# Fitting a nanobody to a charged helical surface

How can a protein grip helices covered in lysine, arginine, aspartate and glutamate? Water already solvates these side chains well, so a binder must compensate for the water it displaces. That is the problem posed by this target, an endonuclease from the Terrabacteria group.

Target sequence: MYDHSDLVEAKRQLDSTVHKLKETVKTLQAKENPARYKAQITLAKRRIHAFELSLSLIEREISTLETDG

Starting nanobody: QVQLVETGGGLVQPGGSLRLSCTASGFKLPYYLMNWVRQAPGKGLEWLSGISDPQGYTYYADSVKGRFTISRDNAKNTLYLQMNSLQPDDTAVYFCAKPGVYVSGDSVPVEDLKYWGQGTQVTVSS

In silico complex, binder last:
């Protein structure tokens, strides 16, 4: 079982990573020929989805610890 | 028990400024995405702005970008919305709101927001 501070740090790191990946997708989609970057955009979107799922689980556990504490 | 209480609404002239406050209880505000939403008379809910958990990334709807600033004071567990260059179209009830599960701050559907304050009225009129 992870403690509250570990979960908060993990959330901070993943949230930052998702933010940066989303900015990368926006940048690639705004280029003159975004089709050149389709594979990069697809991979980034898959990673965003996986990290957002992880963030949902982490946030649920943080909330559980705050309720129990 | 999650509770959100907005204050700071009022009557201002066009071009004026106002700062809204939202005091949170039952959770630590910096750990969750916090949002401002408004409802103009006879209109639907419009998401305005969000501030993400510990990183503090800020997000704005195009309609308010450059005029409104979201911020928070972690010691007071309080969220703020600084509104500048107010226009009659900004007249609305303003709510702070929190989702029940993780939601990314870059695009927040209002139907994903679970906890709401009672709202505070902002009226922009000559």
């Amino acid at each position: 079982m992870y403690d509250h501070s570990d979960l908060v740090e993990a959330k901070r790191q993943l949230d930052s990573t998702v933010h940066k990946l989303k900015e990368t997708v926006k940048t690639l989609q705004a280029k003159e020929n975004p089709a050149r970057y389709k594979a990069q955009i697809t991979l980034a979107k898959r990673r965003i989805h996986a990290f957002e799922l992880s963030l949902s689980l982490i946030e649920r556990e943080i909330s559980t610890l705050e309720t129990d504490g | 028990q999650v509770q959100l209480v907005e204050t700071g609404g009022g009557l201002v002239q066009p071009g004026g400024s106002l700062r809204l406050s939202c005091t949170a209880s039952g959770f630590k505000l910096p750990y969750y995405l916090m949002n401002w939403v408004r409802q103009a008379p006879g209109k639907g809910l419009e998401w305005l702005s969000g501030i993400s958990d510990p990183q503090g990334y800020t997000y704005y709807a195009d309609s308010v970008k450059g005029r409104f600033t979201i911020s928070r004071d972690n010691a007071k567990n309080t969220l703020y919305l600084q509104m500048n260059s107010l226009q009659p179209d900004d007249t609305a009830v303003y709510f702070c709101a929190k989702p029940g599960v993780y939601v990314s701050g870059d695009s927040v559907p209002v139907e994903d927001l679970k906890y709401w304050g009672q709202g505070t009225q902002v009226t922009v009129s000559s």

All structures and binding effects described here are computed predictions, not measurements. Each variant is made from the parent, the best design so far, and compared with it. Edits are always to the nanobody, and numbering is sequential along each chain rather than by an antibody scheme.

## Y102->H

Problem: Y102 in CDR3 lies against target E52, L55 and S56, and hydrogen-bonds to target D15 and, through its backbone, E59. Can histidine substitute?

Solution: Predicted binding is reduced, and no reliable pose emerges. The smaller ring probably covers this patch less well.

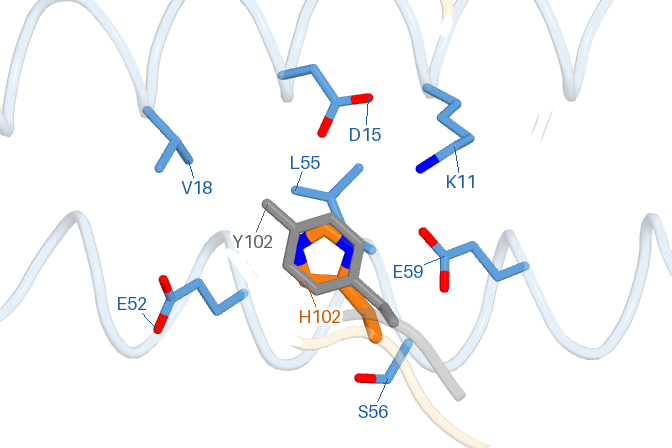
Y102->H near target D15, L55 and E59, with the old side chain gray, the new one orange and target residues blue. Throughout, dashed lines are the polar contacts of just the one model drawn; the description keeps to bonds found in a majority of the models.

## Y57->G

Problem: Y57 in CDR2 hydrogen-bonds to target S16 and rests against target H19. What does removing its side chain do?

Solution: The modelled interaction gets much weaker, leaving the pose uncertain. Glycine presumably replaces neither the ring's packing nor its polar contact.

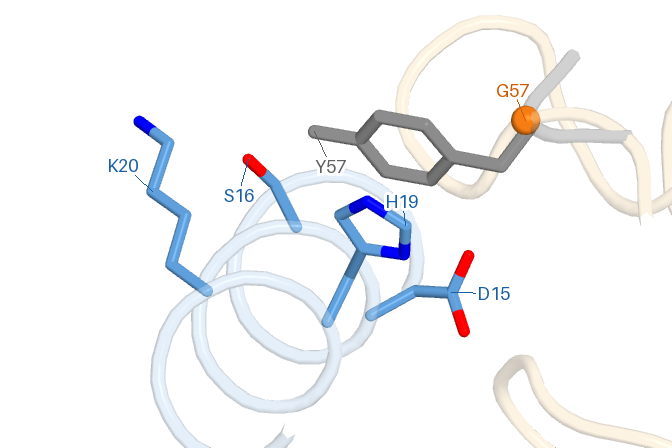
Y57->G laid onto the parent's pose, near target S16 and H19.

## Y32->P

Problem: Y32 in CDR1 leans on target E59 and hydrogen-bonds to target E66. How does proline fare?

Solution: The edit is predicted to be strongly deleterious. The complex cannot be modelled confidently, but proline lacks tyrosine's reach and hydrogen-bond donor, and may also distort the loop.

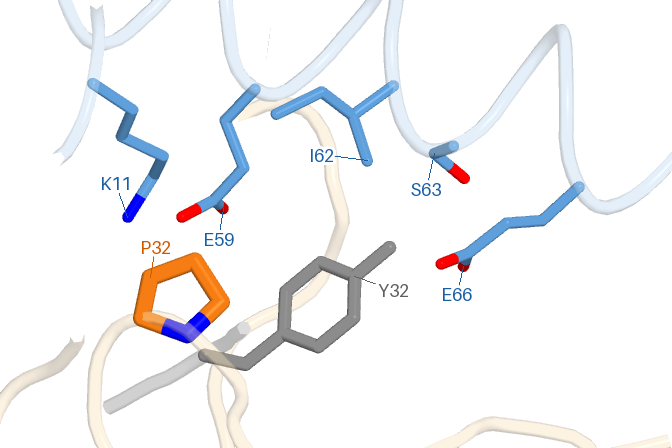
Y32->P laid onto the parent's pose, near target E59 and E66.

## V101->L

Problem: V101 in CDR3 only grazes target E59. Does a longer hydrophobic side chain matter?

Solution: Predicted binding is essentially unchanged, so the parent keeps valine. Leucine also just brushes target E59, suggesting that the extra carbon finds little to cover.

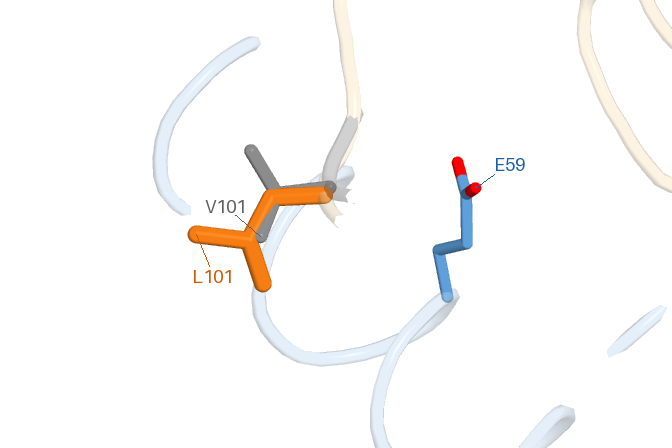
V101->L beside target E59.

## Y32->D

Problem: What happens when Y32, in contact with target E59 and E66, becomes aspartate?

Solution: Predicted binding is greatly reduced, with no dependable pose. As with proline, losing the ring is a likely cause, and the target's glutamates may also repel the added negative charge.

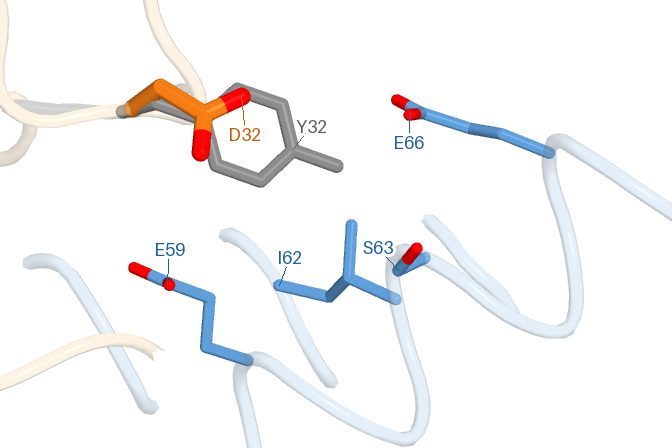
Y32->D laid onto the parent's pose, near target E59 and E66.

## Y57->S

Problem: Y57 meets target S16 and H19. Can serine, which also carries a hydroxyl, take its place?

Solution: This variant is far inferior by the score, and its placement is unclear. Together with the glycine result, this suggests that the ring matters, both as a packing surface and for its reach.

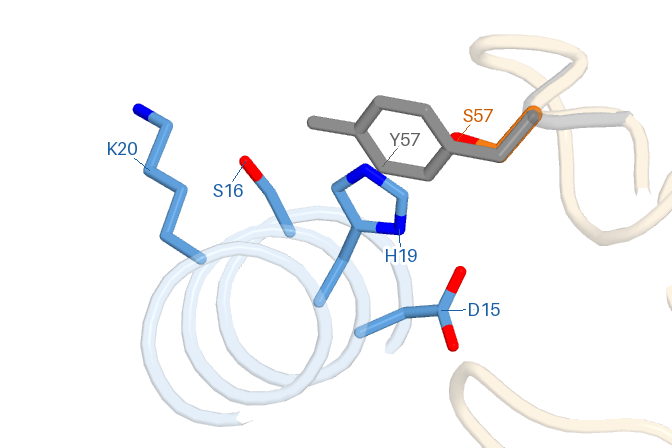
Y57->S laid onto the parent's pose, near target S16 and H19.

## Y102->K

Problem: Y102 touches target L55 and S56 amid the acidic D15, E52 and E59. What does a positive charge do here?

Solution: Lysine is predicted to impair binding severely, and no trustworthy pose results. A complementary charge on a flexible chain apparently cannot replace a broad, rigid ring.

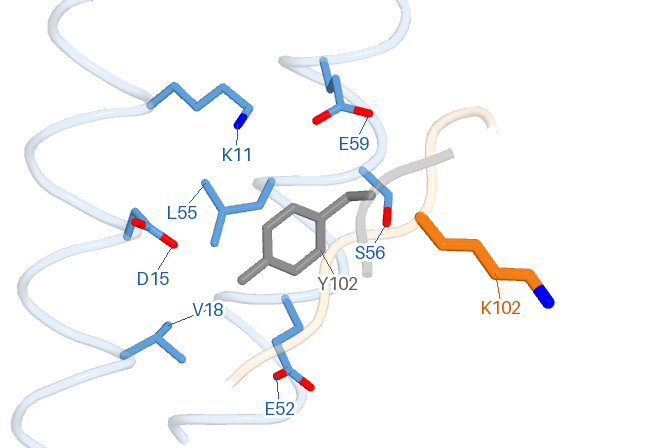
Y102->K laid onto the parent's pose, near target D15, E52 and E59.

## Y102->N

Problem: Y102 combines packing around target L55 with a hydrogen bond to target D15. How does asparagine's amide compare?

Solution: The modelled interaction becomes far weaker, with an unsettled geometry. Asparagine can form hydrogen bonds but is probably too short to span this patch.

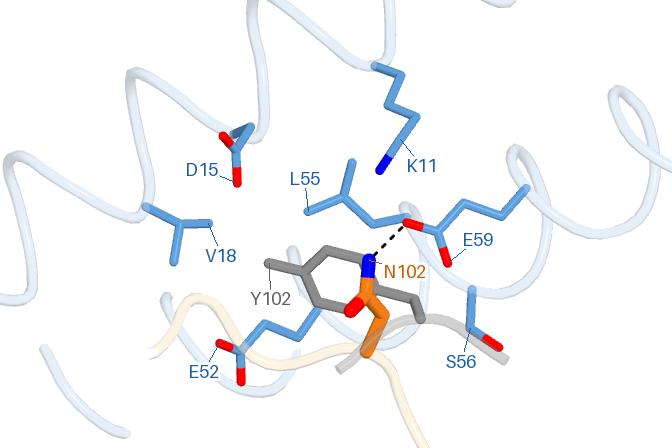
Y102->N near target D15, E52 and L55.

## Y59->L

Problem: Y59 in CDR2 hydrogen-bonds to target H19. What follows from a purely hydrophobic replacement?

Solution: Predicted binding is sharply reduced. No convincing pose is available, but leucine's side chain cannot hydrogen-bond to histidine. The lost hydroxyl, the lost ring or both could be responsible.

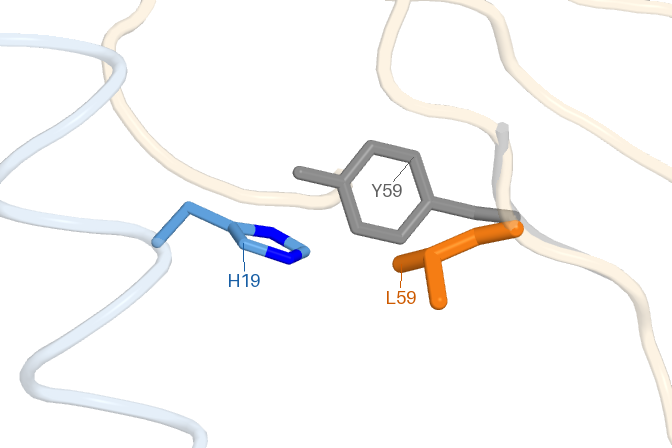
Y59->L laid onto the parent's pose, beside target H19.

## Q55->G

Problem: Q55 in CDR2 lies along target R12 and S16 and hydrogen-bonds to the backbone of that arginine. What does glycine change?

Solution: The edit is predicted to be neutral and is not kept. G55 makes only glancing contact with target R12, so the contacts do not explain this tolerance.

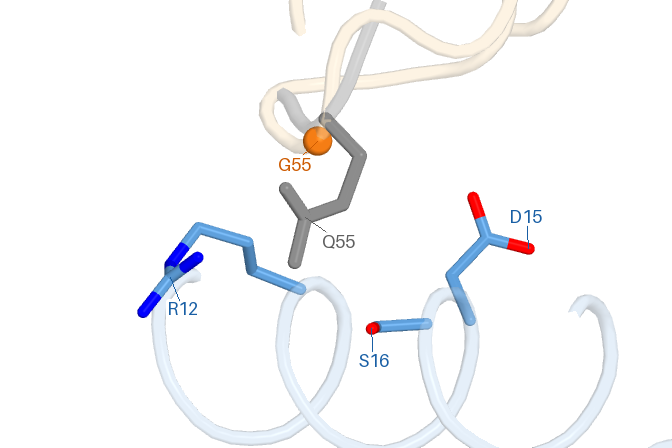
Q55->G near target R12, D15 and S16.

## K28->G

Problem: K28 in CDR1 makes marginal contact with target E66. What is the effect of removing this positive side chain?

Solution: Predicted binding is improved, and G28 enters the parent. Its backbone hydrogen-bonds to target E66, while nanobody P54 gains packing against target V8. Glycine's flexibility may let the main chain approach the carboxylate.

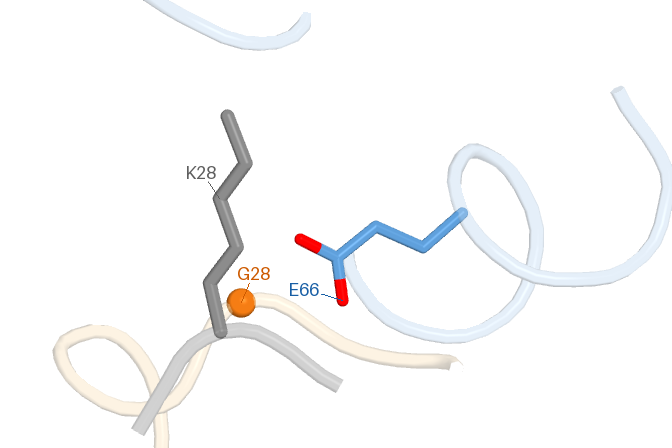
K28->G beside target E66.

## P109->T

Problem: P109 in CDR3 has no persistent contact with the target. Does threonine make a difference?

Solution: The variant is superior by the score and becomes the parent. T109 also lacks stable target contacts, but nanobody Y31 now meets target I62, and Q55 recovers its starting hydrogen bond to the target R12 backbone. Releasing proline's constraint may help the loops settle.

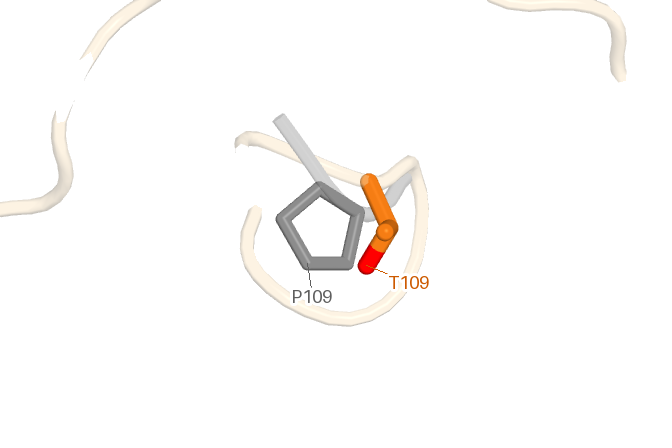
P109->T, with no target residue close enough to draw.

## P54->D

Problem: P54 in CDR2 nestles against target V8, K11 and R12. How does an acid fare beside these basic residues?

Solution: Aspartate is predicted to be highly deleterious, and the pose becomes unreliable. Proline probably shapes the loop and suits valine and the hydrocarbon stems of lysine and arginine, where burying a carboxylate would be costly.

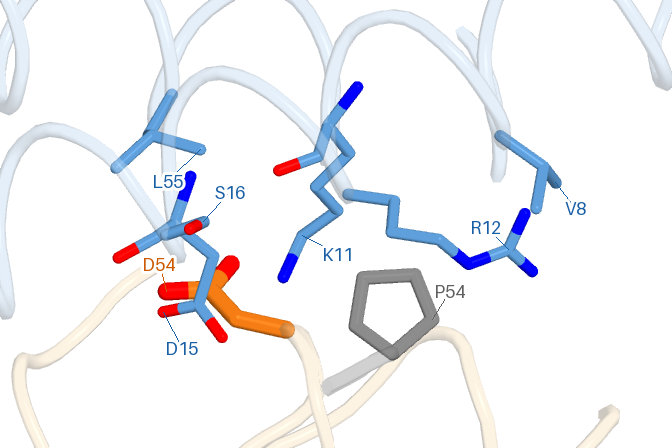
P54->D laid onto the parent's pose, near target V8, K11 and R12.

## Y102->H in the current parent

Problem: Y102 now rests on target E52, L55, S56 and E59, hydrogen-bonding to E52 and, through its backbone, E59. How does histidine do in this setting?

Solution: The modelled interaction gets much weaker. H102 still contacts target L55 and S56 and hydrogen-bonds to E59, but loses E52. Nanobody Y32 also loses packing on target S63, and nanobody S52 and Q55 lose contacts with target D15. The smaller ring may shift how the whole binder sits.

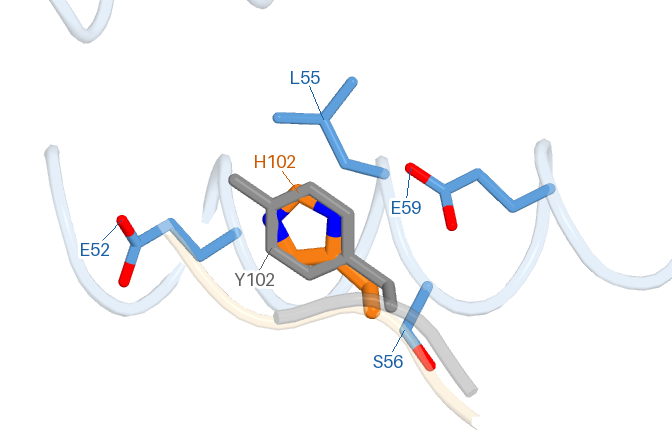
Y102->H near target E52, L55, S56 and E59.

## Y57->E

Problem: Y57 currently covers target D15, S16 and H19. Does glutamate suit this surface?

Solution: The edit is predicted to impair binding greatly, and no clear pose is found. As with glycine and serine, lost aromatic packing is the likely cause, perhaps compounded by repulsion from target D15.

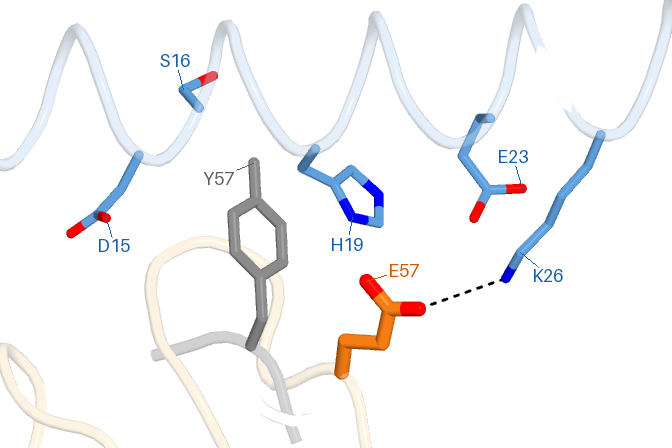
Y57->E near target D15, S16 and H19.

## D53->G

Problem: D53 in CDR2 hydrogen-bonds through its backbone to target K11. What happens without its acidic side chain?

Solution: The modelled interaction gets stronger, and G53 is carried forward. The backbone bond persists, while nanobody Y31 loses its packing on target I62, so the contacts do not explain the gain. Glycine might ease strain in the turn.

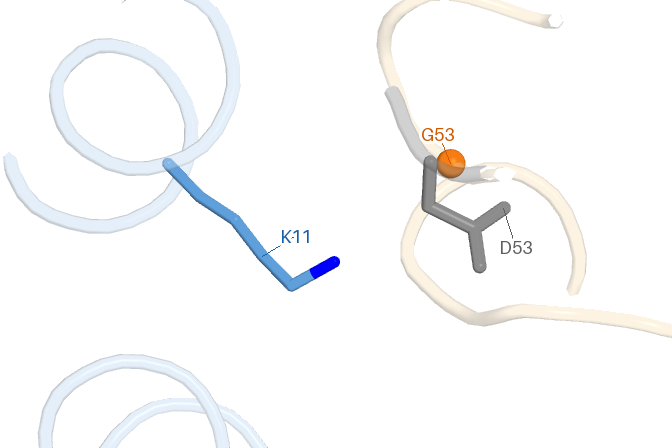
D53->G beside target K11.

## Q55->G in the current parent

Problem: Q55 now lies against target R12, D15 and S16, still bonding to the R12 backbone. What does glycine do with G28, G53 and T109 present?

Solution: This time predicted binding is greatly reduced. G55 makes no lasting target contact, G53 loses its bond to target K11, and Y32 its packing on target S63. With glycine already at 53, another may leave CDR2 too flexible, although the parent's other edits could contribute.

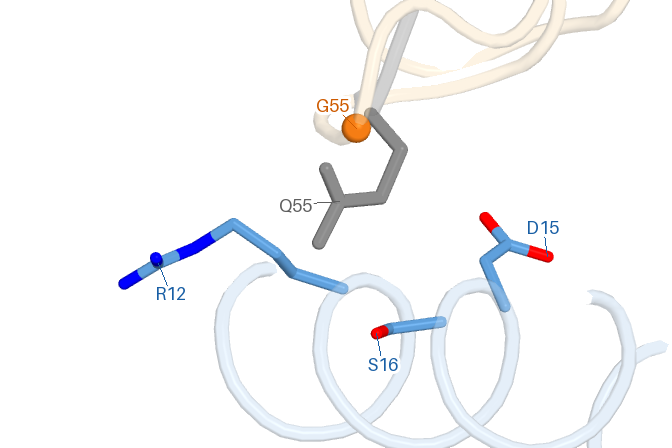
Q55->G near target R12, D15 and S16.

## Y102->L

Problem: Y102 contacts target E52, L55, S56 and E59, and now only its backbone hydrogen-bonds, to E59. Can leucine supply the packing?

Solution: The variant is far inferior by the score and has no well-defined pose. Alongside histidine, lysine and asparagine, leucine suggests that this patch favors a large, flat ring over hydrophobicity alone.

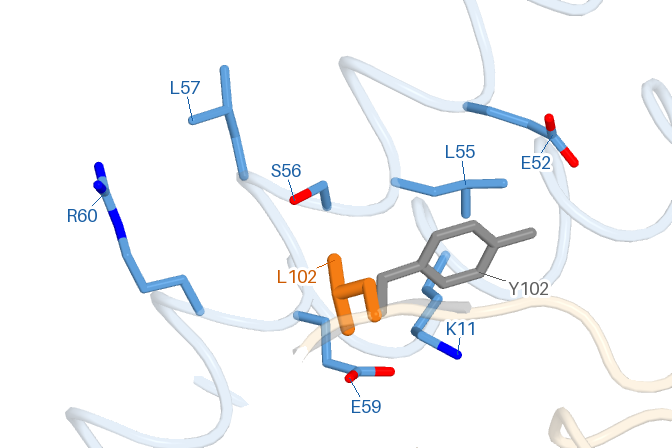
Y102->L laid onto the parent's pose, near target E52, L55 and E59.

## D106->G

Problem: D106 in CDR3 sits against target K22 and forms a salt bridge with it. How does trading this aspartate for glycine turn out?

Solution: It is predicted to be strongly deleterious. G106 has no sustained target contact, and the missing salt bridge probably explains the loss. Unlike D53, this aspartate engages its lysine through the side chain.

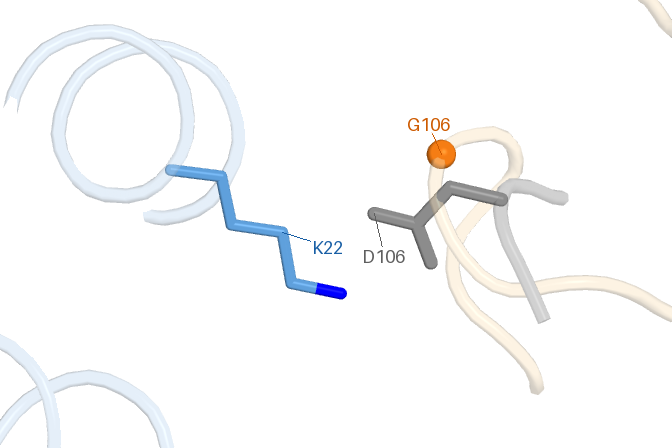
D106->G beside target K22.

## The design with K28->G, D53->G and P109->T

The best design carries these three edits, and its predicted binding is greatly improved over the start, with a confidently modelled interface.

Final sequence: QVQLVETGGGLVQPGGSLRLSCTASGFGLPYYLMNWVRQAPGKGLEWLSGISGPQGYTYYADSVKGRFTISRDNAKNTLYLQMNSLQPDDTAVYFCAKPGVYVSGDSVTVEDLKYWGQGTQVTVSS

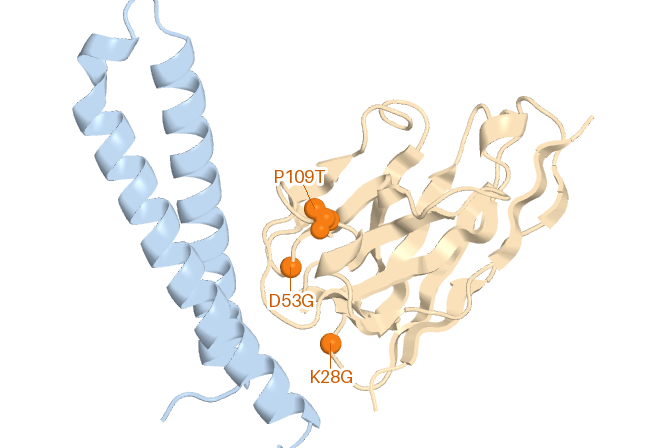
The final complex, with the target pale blue, the nanobody pale orange and the side chains that differ from the start as orange spheres.

## What this target wants from a binder

The predictions favor tyrosines laid across the helices: Y32 on target E59, S63 and E66, Y57 on target S16 and H19, and Y102 on target E52, L55, S56 and E59. Y31 covers target H4 and V8, though no variant tests it. Tyrosine is also preferred to leucine at nanobody position 59, at least in the starting design.

Around these rings, the models favor P54 against target V8, K11 and R12, Q55 reaching the target R12 backbone, and an acidic D106 paired with target K22, which nanobody S104 also hydrogen-bonds. Glycine is favored at 28 and 53, where the backbone makes the contact, and threonine over proline at 109.

The predictions argue against shrinking the tested tyrosines, removing the salt bridge, or giving up packing merely to match a nearby charge. They also caution against assuming that a neutral edit, such as Q55->G, stays neutral once the parent changes.